# Designing a nanobody against a Streptomyces acyl carrier protein

The target, acyl carrier protein from Streptomyces: MSETGSIEESVREIIADVLGADPADIPADQALAALGWDSMNSMEALVRLEKQFSVDLDLRSFHAAYTVTDMVALVEKF

The starting nanobody, numbered sequentially along its chain: QVQLVESGGGVVQPGRSLRLSCAASGFTFGIYVMGWYRQAPGKQRELVASIITSVGITNYADSVKGRFTISRDNSKNTMYLQMNSLKPEDTAVYYCATFAKDSSSGRPAHHWGQGTQVTVSS

Folding the sequences together gives this model.
């Protein structure tokens, strides 16, 4: 559980829910744009991640994130 | 109570311009992002342009960069899509969309307009 209950798991679940996909179908290095990710999805994810982790994410950095790994790196700064 | 009303669609010849408008009402806490999607027959809906309202960051689909411009007026509840150098492949129903808190629930949610048809005849 601790190995799979990481920040990455939480981020992946939010991203999958925003896309309407199974978390297992979203590799951490997958370019999210190839899965239909767009700036509206990105903004929804930002709001949810800020609430989940009680953080204030930088909008420009988050908008530039391409993968789950990129997003995890932004959340981990807190 | 949340309403998005598109206008400005029509039939035009290739190379011409159209300006779409989206009037938004029923929001009291603010709009996080506003944008335009389009859906052509037999294709998936795609984001054409968006603007993150607090910082003014814009995003465009590669197919429209340099031709389309998203903007909003000083009231912050009306946005526009200036579409220049229109091509037949721009033919689609264009939808205004927002992600915003509405006045009744205070919860962020997606909101969609009814759509306006843009047809570029070859």

Every structure and outcome here is computed rather than measured.

## The binder's three loops

What would you expect from G35V/N59S/A97F, one substitution in each binding loop, when the starting design has no reliable pose to read contacts from?

Expect weaker binding, probably. The variant cannot be placed reliably either, so the cause is unclear. The starting design remains the template, the best design so far, on which each round builds.

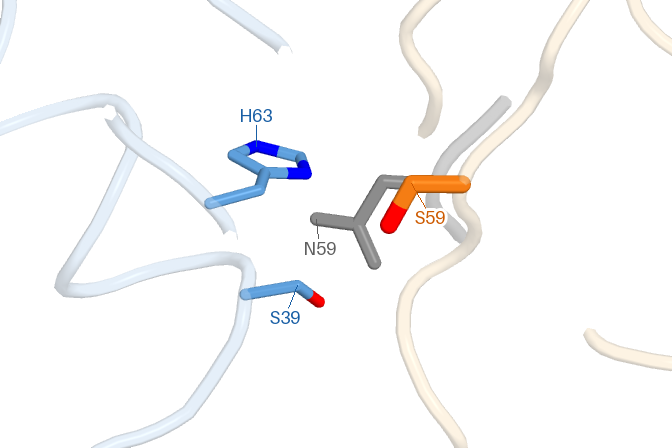
N59S near target S39 and H63, with the old binder laid onto the new pose, the old side chain gray, the new one orange and target residues blue. Throughout, dashed lines are the polar contacts of just the one model drawn; the text goes by what most predictions agree on, which may be fewer bonds.

Does T98W/F99M/P108L, at CDR3 positions with no known contacts, help or hurt?

It is predicted to hurt. This new set of hydrophobic side chains yields no dependable pose, and none can be blamed individually.

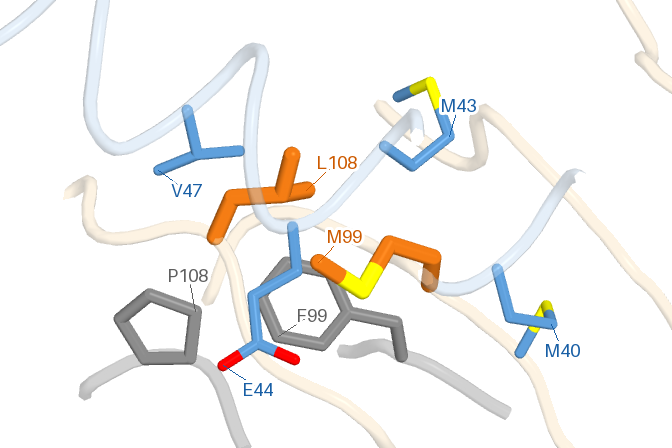
F99M and P108L with target M40, M43, E44 and V47.

Should F99N alone, trading that still unplaced aromatic ring for a small polar amide, be considered a downgrade?

Yes, a predicted downgrade. Losing hydrophobic surface may matter, but the pose stays too uncertain to tell.

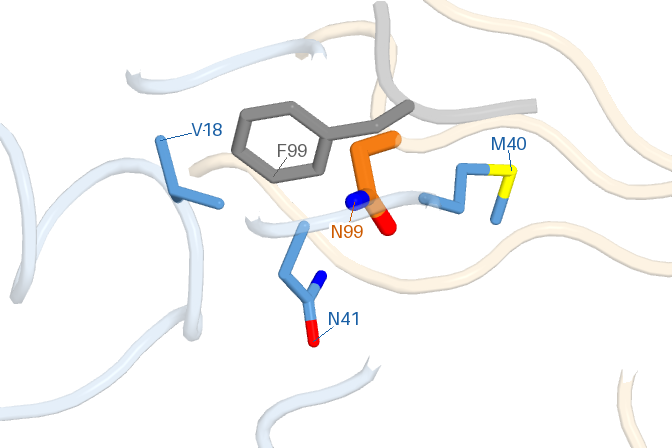
F99N near target V18, M40 and N41, with the old binder laid onto the new pose.

How would Y32L, replacing a CDR1 tyrosine with no established partner, change engagement with the target?

It leaves predicted engagement about unchanged. L32 does settle against target M43, a plausible hydrophobic pairing, but the substitution is not kept.

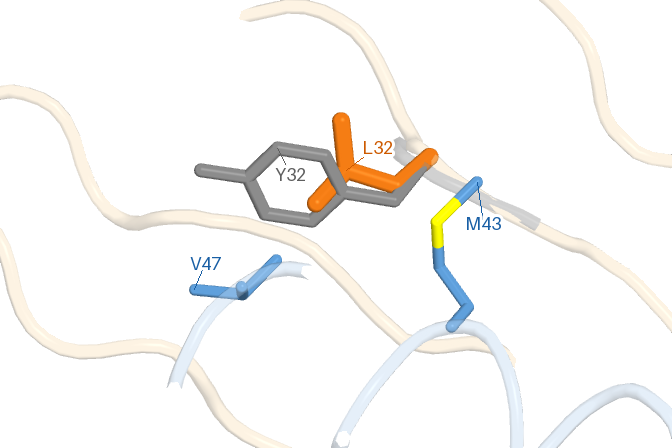
Y32L with target M43 and V47.

Is binding enhanced by I52H/V55K, which replaces two hydrophobic CDR2 residues whose contacts are unknown?

No, predicted binding is diminished. Both positions become more polar, but there is no trustworthy pose to explain the loss.

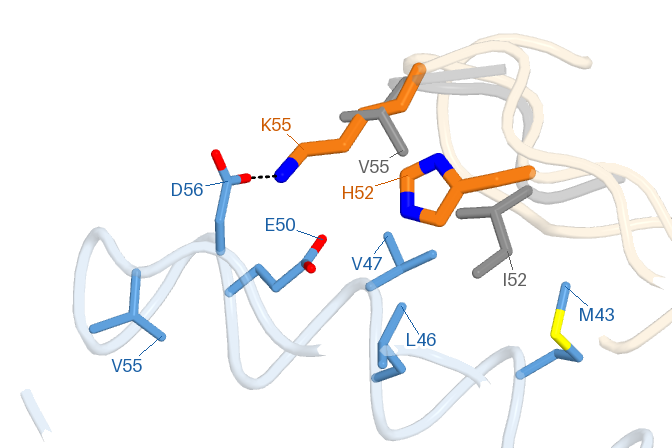
I52H/V55K near target M43, L46, V47, E50, V55 and D56, with the old binder laid onto the new pose.

What would you expect from G30S/Y32V/H110E, at CDR1 and CDR3 positions that also lack defined contacts in the template?

Weaker binding is the prediction. The placement remains unresolved, and so does the reason.

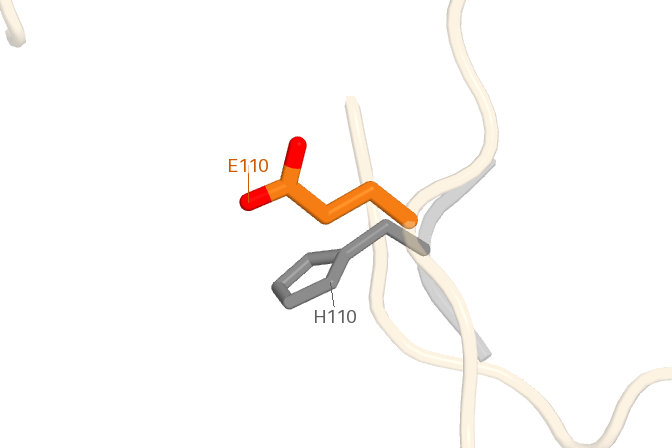
H110E, with the old binder laid onto the new pose and no target residue close enough to draw.

Does V33I, adding one carbon to a CDR1 valine with no assigned partner, help or hurt?

It helps in the prediction and becomes the template. The binder now has a defined pose, with I33 resting on target S39, M40 and M43. The longer side chain probably fills the space beside these helical methionines better than valine does.

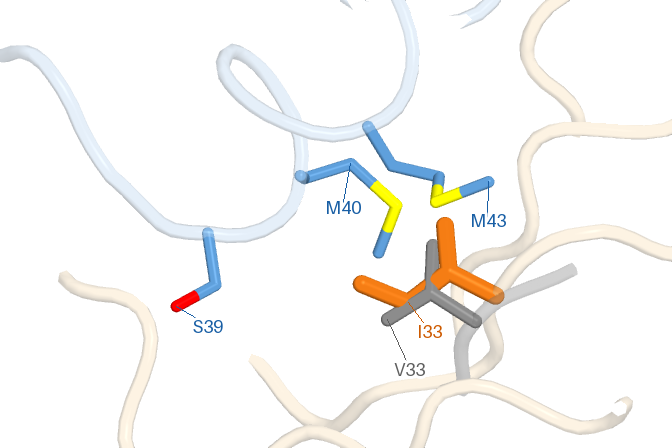
V33I with target S39, M40 and M43.

## CDR2 and the edges of the interface

Binder V55, in CDR2, lies against target L59. Is V55E a downgrade from the template?

No, it is a predicted upgrade, and it is carried forward. E55 still lies against L59, so the contacts do not explain the gain. Glutamate may keep that packing through its carbon stem while offering its charged tip to water.

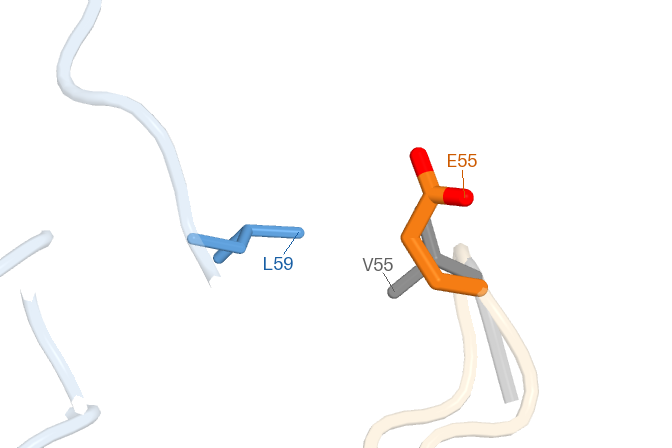
V55E with target L59.

S54 in CDR2 only grazes target L59, while H110 in CDR3 touches target E44 and hydrogen-bonds to it. How would S54E/H110R change engagement?

It weakens modelled engagement. E54 holds no lasting contact, while R110 reaches target M40 and forms a salt bridge with E44. Either substitution could be responsible, but a new salt bridge evidently does not guarantee a gain.

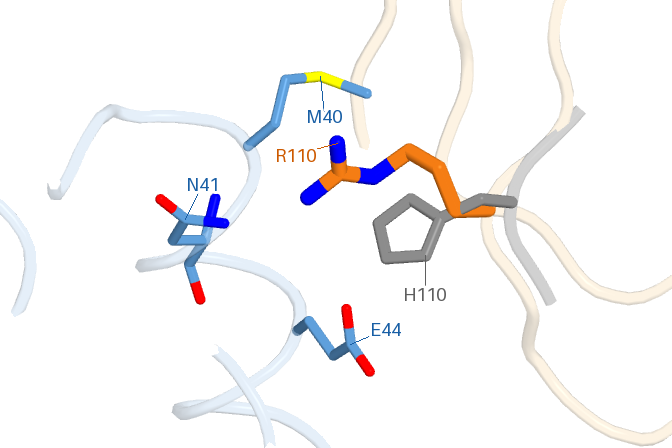
H110R with target M40, N41 and E44.

G30, G56 and S103, one in each binder loop, make no consistent contact with the target. Is binding enhanced by G30I/G56D/S103L?

Yes, predicted binding is enhanced, and all three join the template. None of the new residues touches the target steadily, though binder I57 now meets target L59. Replacing flexible glycines may help shape the loops, but no single substitution can take the credit.

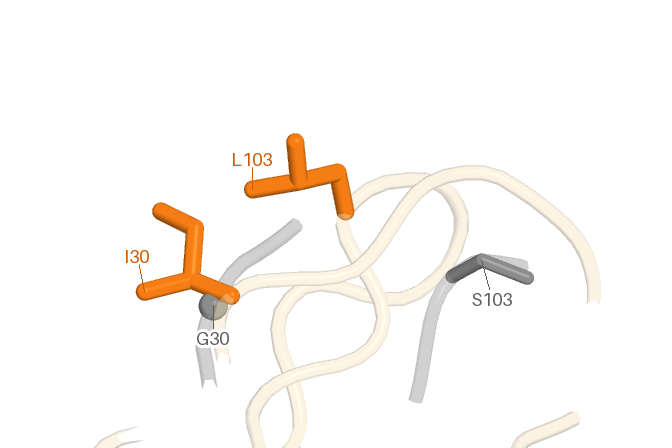
G30I and S103L, with no target residue close enough to draw.

## Around the target helix from S39 to V47

Binder Y32 leans on target M43 and V47, while P108 in CDR3 has no regular partner. What would you expect from Y32L/P108Y?

Expect stronger binding, probably; the pair enters the template. L32 keeps only M43, and Y108 now covers V47. Binder F99 gains contact with M43, while binder I57 leaves target L59. Since Y32L alone made little difference earlier, the new ring at 108 may supply the gain, although that earlier round used a different template.

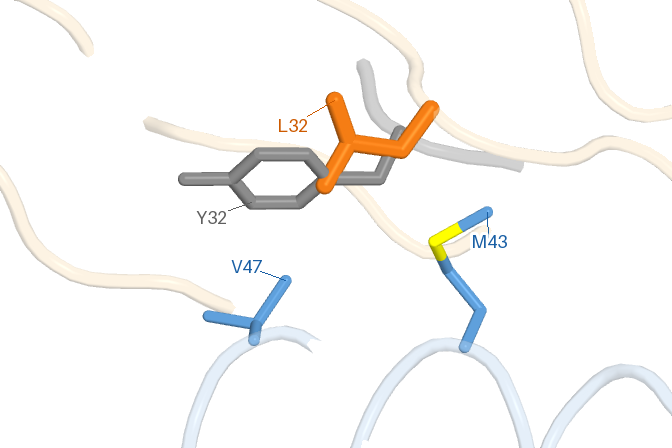
Y32L with target M43 and V47.

Binder I33 nestles against target S39, M40 and M43. Does I33A help or hurt?

It hurts predicted binding. A33 still reaches both methionines but loses S39, as does binder L47 in the framework. Binder S50 gains a hydrogen bond to S39, which apparently cannot make up for the lost packing.

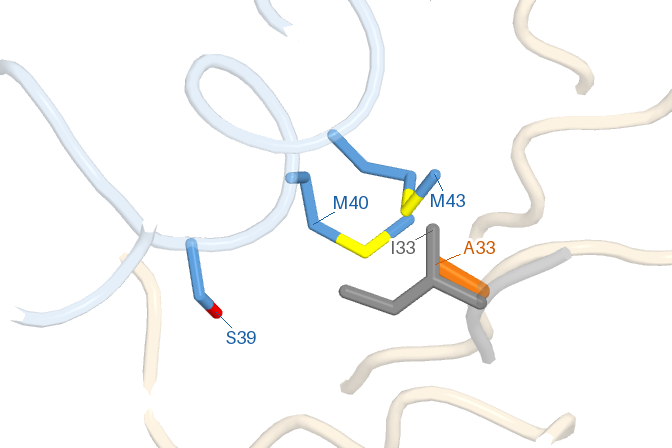
I33A with target S39, M40 and M43.

Binder S50 brushes target S39, I52 sits against target M43 and H63, and Y108 covers target V47. Should S50R/I52L/Y108A be considered a downgrade?

Yes, a large predicted downgrade, and the binder no longer has a reliable pose. Arginine may crowd S39, leucine may fit differently from isoleucine, and alanine removes the ring over V47. This round cannot separate those effects.

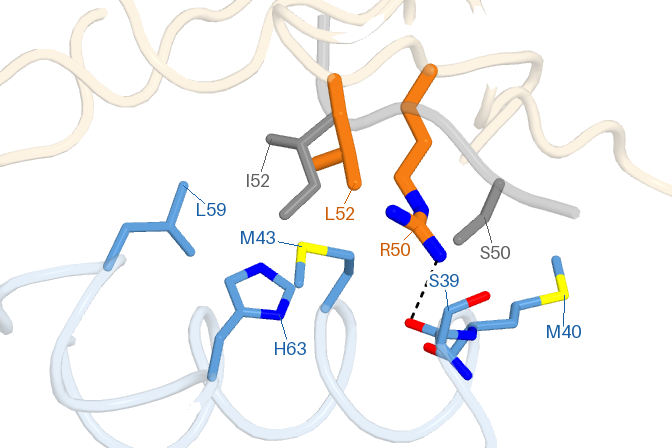
I52L and S50R with target S39, M40, M43, L59 and H63.

Binder L32 touches target M43, I33 touches target S39, M40 and M43, and K101 in CDR3 has no stable contact. How would L32Y/I33A/K101R change engagement?

It greatly weakens computed engagement, leaving no dependable pose. I33A alone costs less, which suggests that the restored tyrosine, the arginine or both add to the damage.

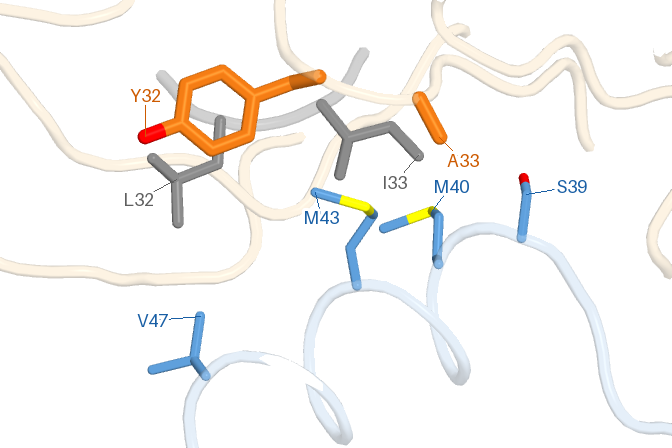
I33A and L32Y with target S39, M40, M43 and V47.

## CDR2 and CDR1 against the target's helices

Binder I52 spans target M43 and H63, and E55 rests on target L59. Is binding enhanced by I52L/E55R?

No, predicted binding is sharply diminished, and the pose becomes uncertain. Reversing the charge near target R60 could cause repulsion, and altered branching at 52 could spoil the fit. I52L appears in two large losses but is never tried alone.

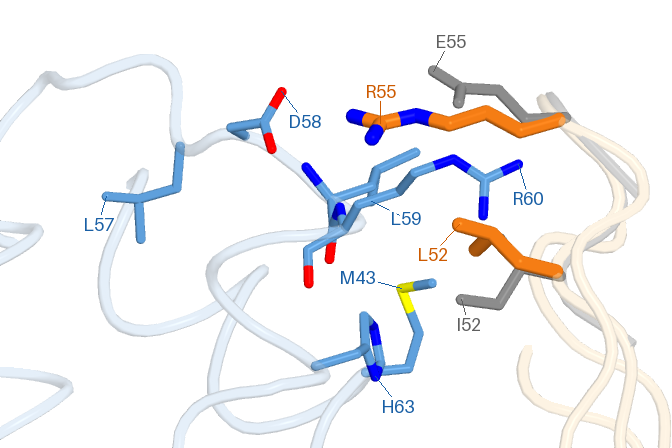
I52L/E55R near target M43, L57, D58, L59, R60 and H63, with the variant laid onto the earlier design's pose.

What would you expect from I33N, putting a polar amide where the binder's isoleucine meets target S39, M40 and M43?

Expect much weaker binding. N33 still touches both methionines and hydrogen-bonds to the backbone of S39. Binder S50 also bonds to S39, while binder F99 loses target V47. Burying an amide beside methionines probably costs more than these bonds repay, which would explain why asparagine fares worse than alanine.

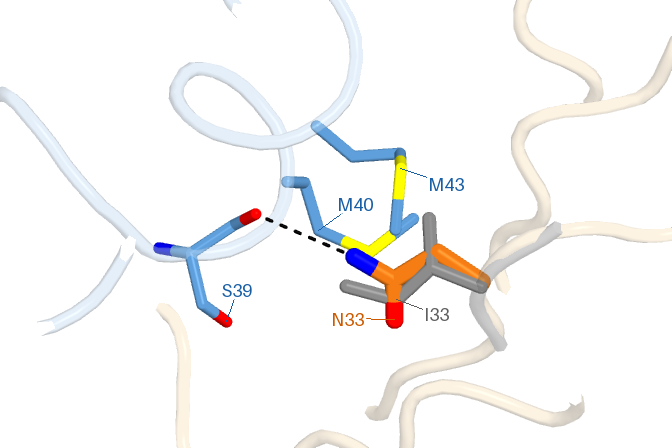
I33N with target S39, M40 and M43.

## The interface as a whole

Which design comes out best?

The template carrying G30I/Y32L/V33I/V55E/G56D/S103L/P108Y is predicted to bind far better than the start, and its interface is modelled with confidence.

Its sequence: QVQLVESGGGVVQPGRSLRLSCAASGFTFIILIMGWYRQAPGKQRELVASIITSEDITNYADSVKGRFTISRDNSKNTMYLQMNSLKPEDTAVYYCATFAKDLSSGRYAHHWGQGTQVTVSS

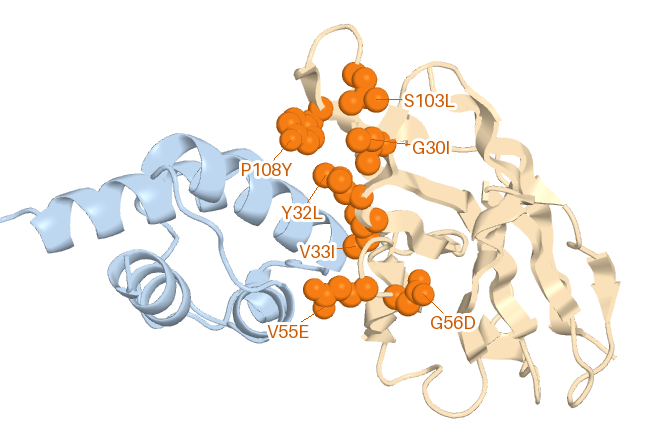
The whole final complex, with the target pale blue, the binder pale orange and side chains that differ from the start as orange spheres.

What does this target want from a binder?

The predictions favor hydrophobic cover over target M40, M43 and V47. The clearest preference is isoleucine at binder position 33, which beats valine, alanine and asparagine. Binder L32, I52 and F99 also gather around M43, with I52 reaching H63 and the rings of F99 and Y108 covering V47, though the individual preferences here are less firmly established.

Around that core, the modelled hydrogen bonds run from framework Y37 to target D38 and from binder H110 to target E44. Framework L47 lies against target D38 and S39, and binder I57 against target R60. At binder position 55, beside target L59, glutamate is favored over valine.

The predictions argue against a small or polar residue at 33 and, more tentatively, against combinations that put arginine at 50, 55 or 110, replace I52 or remove the ring at 108. They favor keeping the packing around the methionines over trading it for extra hydrogen bonds.